# Reading an Acidic Edge: A Nanobody on a Family I36 Inhibitor Protein

## The starting design and how it sits

The target is a peptidase inhibitor family I36 protein from Streptomyces, possibly one domain of a longer chain. The binder is a nanobody, a single antibody domain that usually meets its target through three loops, CDR1, CDR2 and CDR3.

Target sequence: MKRLKVLFGATSVLLGGFFAASASAQIQHSPDDCPDKHFCVWSESNYEGKLDTTHQDALPPRSCTWLGVDAKSVVNNTDYNVNTYSKAGGGCGPTKRPHTIRSHERNWNMPVFAHIGYVYKGD

Starting design: QVQLQESGGGLVQPGGSLRLSCAASGTGKMSYEVGWYRQAPGKERELVASINTRGNTNYAESVEGRFTISRDNVKNTLYLQMNSLKPEDTAMYYCRDFLTDSWGQGTQVTVSS

In silico complex, binder last:
Amino acid sequence: MKRLKVLFGATSVLLGGFFAASASAQIQHSPDDCPDKHFCVWSESNYEGKLDTTHQDALPPRSCTWLGVDAKSVVNNTDYNVNTYSKAGGGCGPTKRPHTIRSHERNWNMPVFAHIGYVYKGD
Amino acid sequence: QVQLQESGGGLVQPGGSLRLSCAASGTGKMSYEVGWYRQAPGKERELVASINTRGNTNYAESVEGRFTISRDNVKNTLYLQMNSLKPEDTAMYYCRDFLTDSWGQGTQVTVSS
Repeated sequence: MKRLKVLFGATSVLLGGFFAASASAQIQHSPDDCPDKHFCVWSESNYEGKLDTTHQDALPPRSCTWLGVDAKSVVNNTDYNVNTYSKAGGGCGPTKRPHTIRSHERNWNMPVFAHIGYVYKGD
Repeated sequence: QVQLQESGGGLVQPGGSLRLSCAASGTGKMSYEVGWYRQAPGKERELVASINTRGNTNYAESVEGRFTISRDNVKNTLYLQMNSLKPEDTAMYYCRDFLTDSWGQGTQVTVSS
């Protein structure tokens, strides 16, 4: 389910003005947009940009699948650790150590070599 | 809210094929994250196949190579092509929209041995 949250500043009354809510007040992306039991990544930091969601049942158990983007923020609402690699860091490899996003962790700004481009289900 | 309706189940001999369909209707469109589950009597419901938001597919090991999930976004329909069916594939099959947490009512697949 995609939720669109519109936040207006304080409940102040706009008197006498033609102020439509600006585009900046129309949409706010939030880590709470990640559904329960899902691994969620955003294309930009601070949970901005395109949201991609994957239910924990659908996480690859032993393969390293390219997401199509090196994501910059993450919420792991699954019951599992999720192992990740970045494409900028050279992708998956048998000798490469993954960056692990632990169950119920989040990160608003992944560092460059830990951007999330590949995922697989951990323990 | 999307409403899901499965069809295409039935009785088939081992080694046979079936194609399941899941049509989405109502006021919503099927989301980008969708899949097929199955539940045999006395067992928990299990994921069989899914398509994630990027279009990547995932399959349970027990069906990989035999089942193929696909979708037609114009018809708002999800498919499961089931080949080389075995008695252990006998179950009620459900489609699910993961993002709305919507389920169909199910379609029975029976593979007689």

Residues are numbered sequentially along each chain as shown, so binder numbers may differ from standard antibody schemes. Structures and binding changes alike are a computational model's predictions, not observations.

The modelled site centers on a target strand running from Leu51 to His55, followed by Asp57 and Ala58 in a helix. His38, Thr65 and Trp66, also in strands, and the loop residues Arg62, Leu67 and Gly68 complete it. The surface mixes negative charge, hydroxyl groups and a greasy patch around Trp66.

In the starting design, binder Glu33 in CDR1 hydrogen-bonds to target His38 and Thr53 and to the backbone of His55. In CDR2, binder Arg54 forms a salt bridge with target Asp52 but also lies near the like-charged Lys50. Binder Thr53 hydrogen-bonds to Asp52, while Asn56 packs against Thr65 and hydrogen-bonds to the backbone of Trp66. In CDR3, Phe98 packs on target His55 and Leu99 on target Thr53. The framework residues Tyr37 and Leu47 meet the helix at Asp57 and Ala58.

Each design below is compared with the template, the best design so far. The starting design is the first template.

## CDR3 and its neighbor CDR1

The first design carries R96P, at the start of CDR3. Introduce R96P and what you get is a large predicted decline in binding, so the template stays as it is. Arg96 makes only light contact with target His55, too little to explain so large a drop. Proline is unusually rigid and may disturb the loop, but the model does not settle on a pose that would show this.

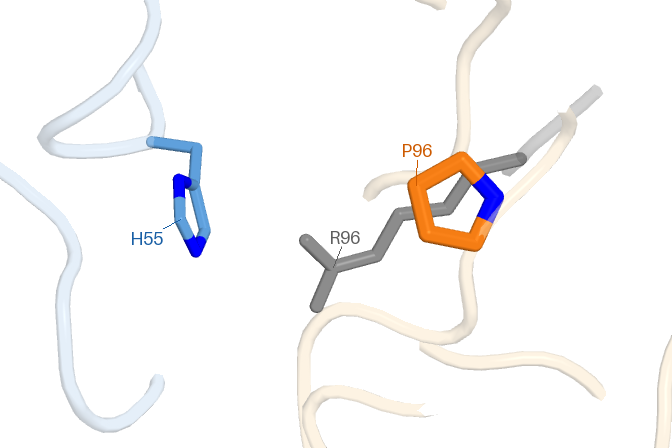
Close-up of R96P near target His55, with the old side chain in gray, the new one in orange and the target in blue. Only one of the repeated predictions is pictured each time, with dashes for its possible hydrogen bonds; the discussion ignores those that don't recur across predictions.

The next design combines E33H/T53N/R96T, spanning all three loops. The E33H/T53N/R96T form of the binder is predicted to grip the target far less tightly, and the template is kept. Glu33 and Thr53 both supply hydrogen bonds in the template, to His38 and Thr53 of the target in one case and to Asp52 in the other. Losing Glu33's negative charge and its bonds may contribute, but the new arrangement is uncertain and the three mutations cannot be separated.

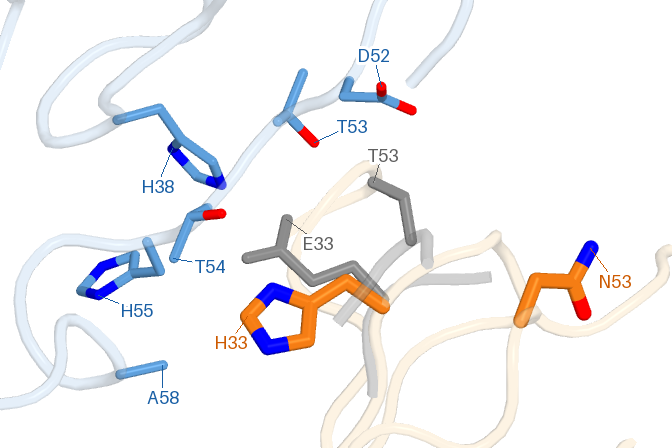
Close-up of E33H and T53N, laid onto the earlier design's pose, with target His38, Asp52, Thr53, Thr54, His55 and Ala58.

L99Q changes a single residue near the tip of CDR3. For the L99Q variant, we'd expect binding to be weaker than the template's, which therefore stands. Leu99 packs on target Thr53. Glutamine is similar in length but polar, so a plausible reason is the loss of a greasy contact, though the model gives no dependable view of the replacement.

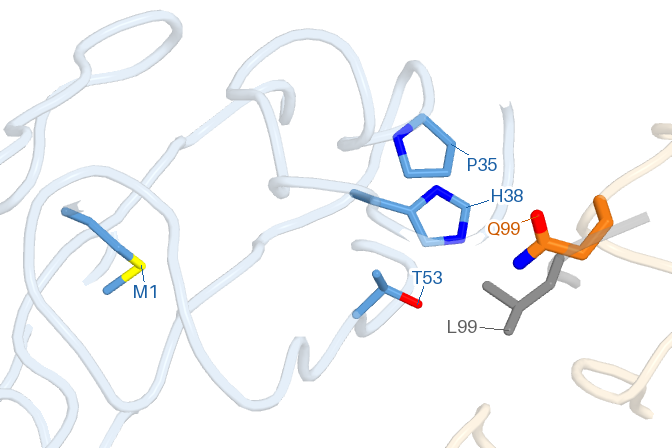
Close-up of L99Q, with target Met1, Pro35, His38 and Thr53.

R96S/L99Q pairs that same glutamine with a small serine at position 96. Relative to the template, R96S/L99Q is predicted to bind much worse, and neither mutation is carried forward. L99Q alone is predicted to cost less than this, which suggests that R96S adds to the harm. The light touch between Arg96 and target His55 does not explain why.

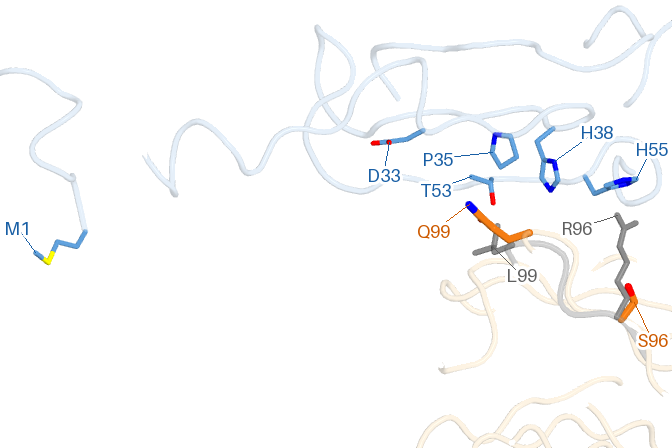
Close-up of R96S and L99Q, with target Met1, Asp33, Pro35, His38, Thr53 and His55.

## CDR2 across the strand

S50R/N52E/N56H places three larger side chains along CDR2. Introduce S50R/N52E/N56H and what you get is a large decline in predicted binding; the template is unchanged. Ser50 and Asn52 only graze the target, at Ala58 and Thr54, whereas Asn56 has a firmer hold on Thr65 and Trp66. One possible factor is N52E, which brings negative charge toward a region containing target Asp52. With no reliable pose, the blame cannot be divided.

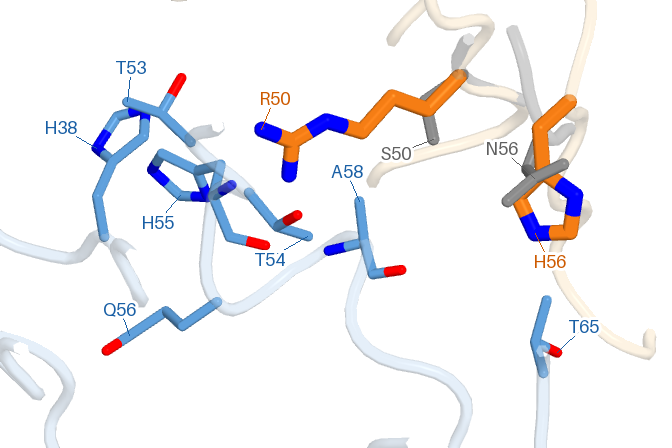
Close-up of S50R and N56H, laid onto the earlier design's pose, with target His38, Thr53, Thr54, His55, Gln56, Ala58 and Thr65.

N56F tests an aromatic ring at the far end of the loop. The N56F form of the binder is predicted to grip the target about as tightly as before, so the template is retained. Asn56's contact with Thr65 and its hydrogen bond to the backbone of Trp66 give way to packing on Trp66, Leu67 and Gly68. The likely reading is an even trade of polar for greasy contact. Elsewhere, binder Asn58 gains a hydrogen bond to the backbone of Ala58, while Leu99 loses its packing on target Thr53.

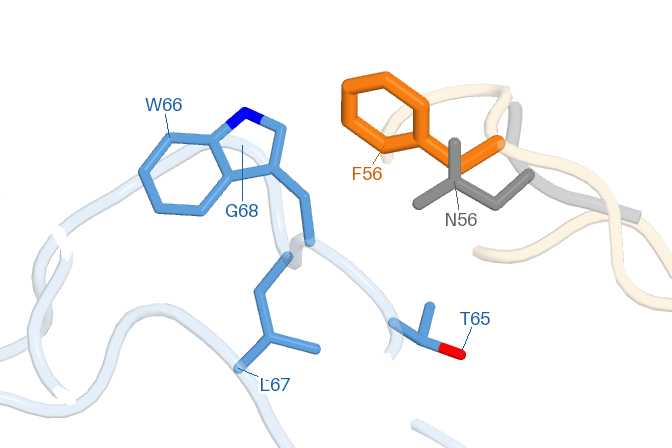
Close-up of N56F, with target Thr65, Trp66, Leu67 and Gly68.

## The CDR3 tip

R96K/F98N keeps a positive charge at position 96 but replaces an aromatic ring with a small polar group at 98. For the R96K/F98N variant, we'd expect binding to be far weaker than the template's, and the template holds. Phe98 packs on target His55, a contact asparagine is poorly suited to replace. That may be part of the loss, but R96K comes with it and the modelled pose is unclear.

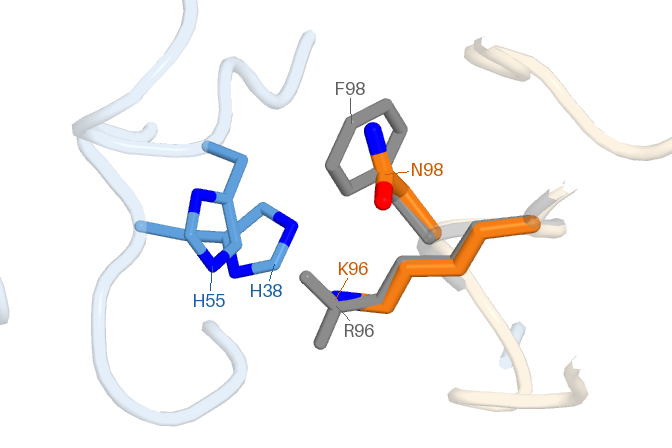
Close-up of R96K and F98N, laid onto the earlier design's pose, with target His38 and His55.

L99I/T100V changes two neighboring residues, reshaping one greasy side chain and making the next one greasier. Relative to the template, L99I/T100V is predicted to bind better, and both mutations pass into a new template. The contacts do not explain the gain. Ile99 only lightly meets Pro35, His38 and Thr53 of the target, position 100 has no steady contact before or after, and Arg54 loses its packing on Leu67. Asn58 does gain a hydrogen bond to the backbone of Ala58, but the same gain accompanies N56F without improving the prediction.

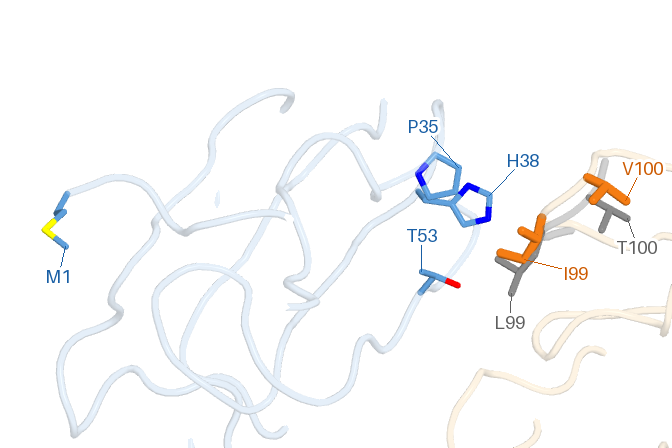
Close-up of L99I and T100V, with target Met1, Pro35, His38 and Thr53.

## CDR2 at positions 50 and 52

S50V replaces a small hydroxyl-bearing residue with a bulkier, greasy one. Introduce S50V and what you get is, by prediction, a large decline in binding, leaving the template in place. Ser50 merely brushes target Ala58, so little contact is at stake. The added bulk may be poorly tolerated here, though no trustworthy pose confirms it.

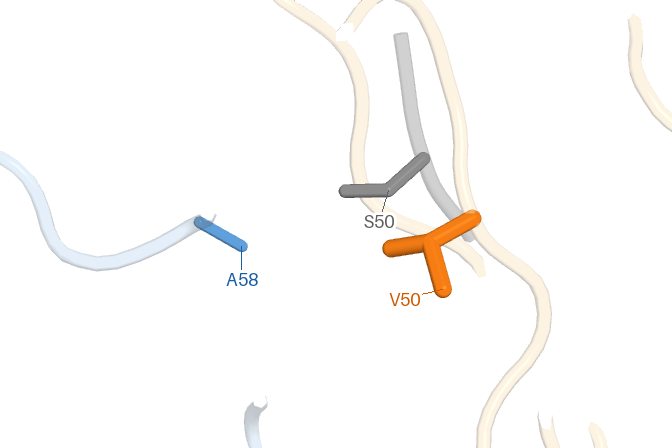
Close-up of S50V beside target Ala58.

S50E puts a longer, negatively charged side chain at the same position. The S50E form of the binder is predicted to grip the target far less tightly, and serine stays in the template. Since uncharged valine fares badly too, charge alone is not a sufficient account. Size is the simpler shared explanation, again without a settled pose to support it.

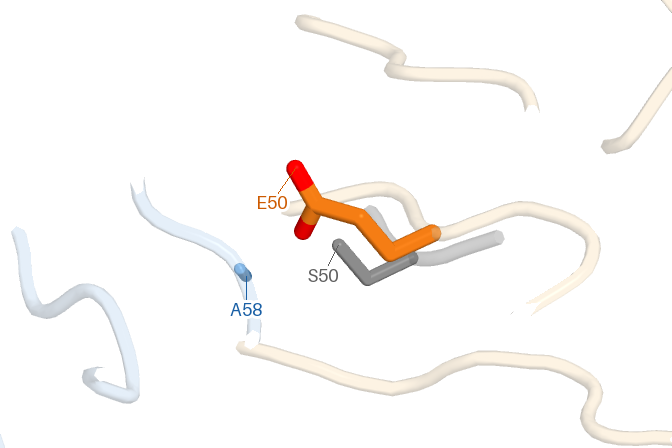
Close-up of S50E beside target Ala58.

N52K gives the middle of CDR2 a long, positively charged side chain. For the N52K variant, we'd expect binding to be far stronger than the template's, so Lys52 joins the new template. Asn52 only grazes target Thr53. Lys52 forms a salt bridge with target Asp52, hydrogen-bonds to Thr54 and to the backbone of Thr53, and packs on Thr54. Opposite charges meeting across the interface are the likely source of the gain, which comes even though binder Thr53 gives up its hydrogen bonds to Asp52 and to the backbone of target Thr53. Arg54 also no longer sits close to Lys50.

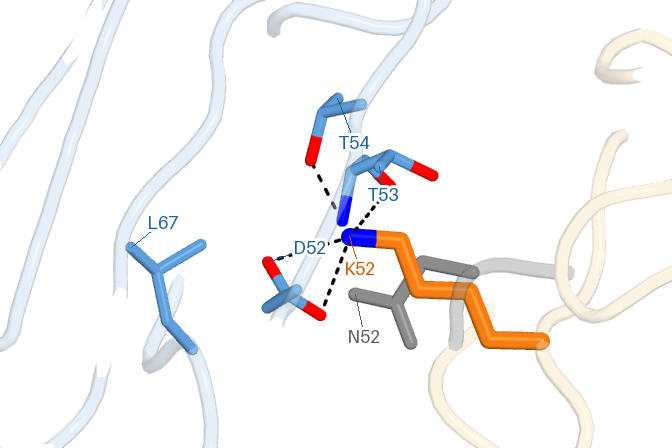
Close-up of N52K, with target Asp52, Thr53, Thr54 and Leu67.

N56I/V100T places a greasy, branched residue at 56 and restores the original threonine at 100. Relative to the template, N56I/V100T is predicted to bind about the same, and neither change is kept. Ile56 packs on Trp66 and Gly68 but gives up Asn56's hydrogen bond to the backbone of Trp66, again suggesting a balanced exchange. Arg54 also loses its hydrogen bond to the backbone of Leu67, and residue 100 still lacks a steady contact.

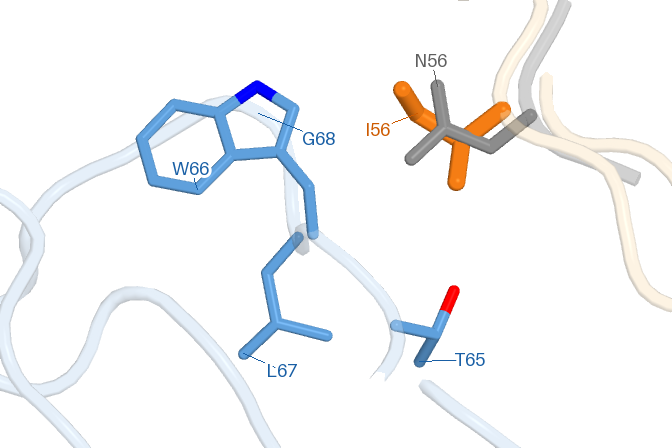
Close-up of N56I, with target Thr65, Trp66, Leu67 and Gly68.

## CDR1 at Asp52

Y32N shortens an aromatic side chain in CDR1. Introduce Y32N and what you get is a predicted decline in binding, so Tyr32 remains in the template. Tyr32 packs on target Asp52 and hydrogen-bonds to it; Asn32 has no steady contact. The smaller side chain probably fails to reach, which would leave Lys52 and Arg54 to hold the aspartate without it.

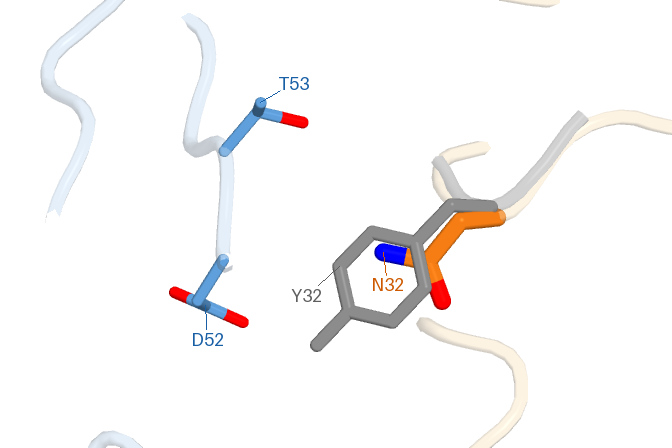
Close-up of Y32N, with target Asp52 and Thr53.

## CDR2 and CDR3 together

R54N/N56I/I99W removes a positive charge, adds a greasy residue and places a large aromatic ring at the CDR3 tip. The R54N/N56I/I99W form of the binder is predicted to grip the target more tightly, and all three mutations enter the new template. Asn54 loses Arg54's salt bridge with Asp52, while Ile56 packs on Trp66. Trp99 packs on Leu51 and Thr53 of the target and hydrogen-bonds to Thr53, where Ile99 made only light contact. The broader aromatic surface is a reasonable explanation, but no variant isolates it.

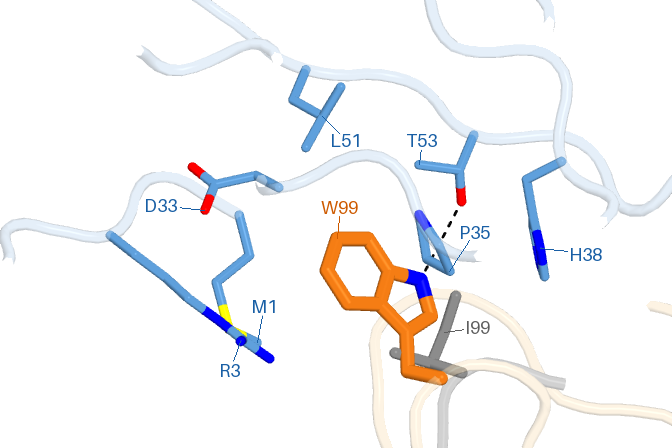
Close-up of I99W, with target Met1, Arg3, Asp33, Pro35, His38, Leu51 and Thr53.

T53S/T57A/V100T trims two CDR2 residues and returns threonine to position 100. For the T53S/T57A/V100T variant, we'd expect binding to be stronger than the template's, and all three mutations are adopted. None of these positions has a steady target contact before or after. The contacts therefore offer no explanation, and the gain cannot be assigned to any one change.

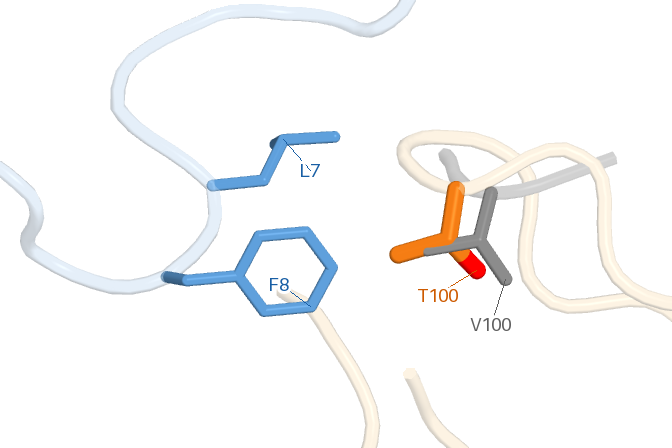
Close-up of V100T, with target Leu7 and Phe8.

I56S/R96H replaces the greasy residue at 56 with a small polar one and the arginine at 96 with histidine. Relative to the template, I56S/R96H is predicted to bind worse, so Ile56 and Arg96 stay. Ile56's packing on Trp66 and Gly68 disappears, as does Arg96's light contact with His55 and Asp57. Tyr37 stops packing on Asp57, and Asn58 loses its hydrogen bond to Thr65. Serine's small size may leave the Trp66 patch uncovered, but the two mutations are not separated.

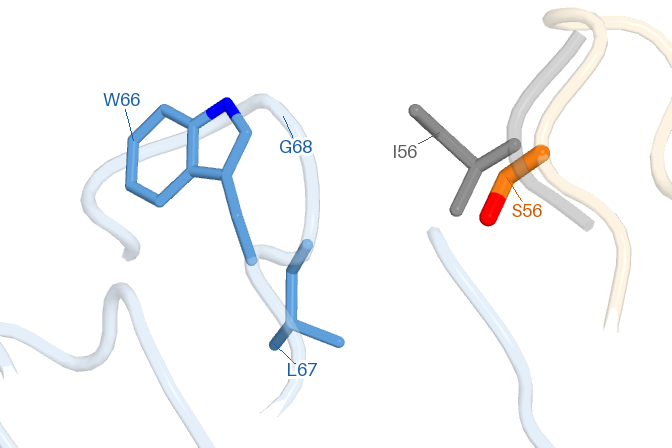
Close-up of I56S, with target Trp66, Leu67 and Gly68.

## The completed interface

The best design overall is the T53S/T57A/V100T form, predicted to bind far better than the starting design. Relative to that start, it carries N52K, T53S, R54N, N56I, T57A and L99W; position 100 is threonine again.

Final design: QVQLQESGGGLVQPGGSLRLSCAASGTGKMSYEVGWYRQAPGKERELVASIKSNGIANYAESVEGRFTISRDNVKNTLYLQMNSLKPEDTAMYYCRDFWTDSWGQGTQVTVSS

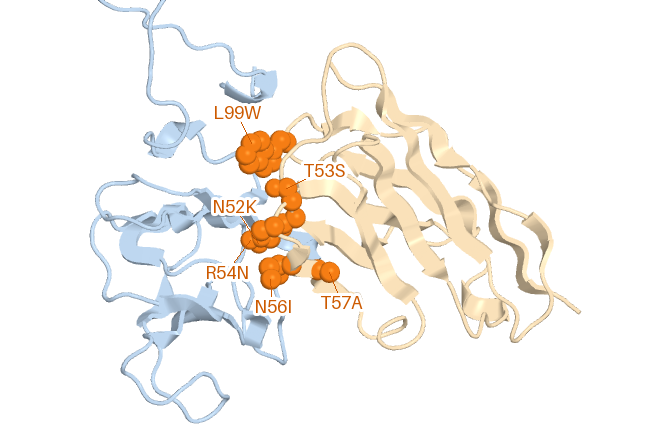
The whole final complex, with the target in pale blue, the binder in pale orange and the side chains that differ from the start as orange spheres.

## What this target wants from a binder

The predictions favor answering target Asp52 with a positive charge from position 52. Lysine there brings the clearest single gain, while glutamate appears only in a much weaker combination. Tyr32 supports the same aspartate, and asparagine is a poor substitute. Arg54 seems dispensable once Lys52 is present, though its removal was modelled only alongside other changes.

At position 99, the predictions favor a greasy or aromatic side chain over polar glutamine. Tryptophan makes the fullest contact, but its benefit is not isolated. Phe98 on target His55 and Glu33 beside His38, Thr53 and His55 look worth keeping, although both were replaced only within combinations.

Position 56 is more forgiving. Asparagine, phenylalanine and isoleucine can all serve, by hydrogen bonding or by packing near Trp66, whereas histidine and serine appear only in weaker combinations. Position 50 favors small serine: valine and glutamate are each predicted to be very costly, and arginine does no better in company. Arg96 is also best left alone. Every design that replaces it is predicted to be weaker, yet its slight contacts do not say why.

Finally, the predicted gains from L99I/T100V and T53S/T57A/V100T are a reminder that direct contacts do not account for every improvement. Such changes are best treated as sets until each is tested alone.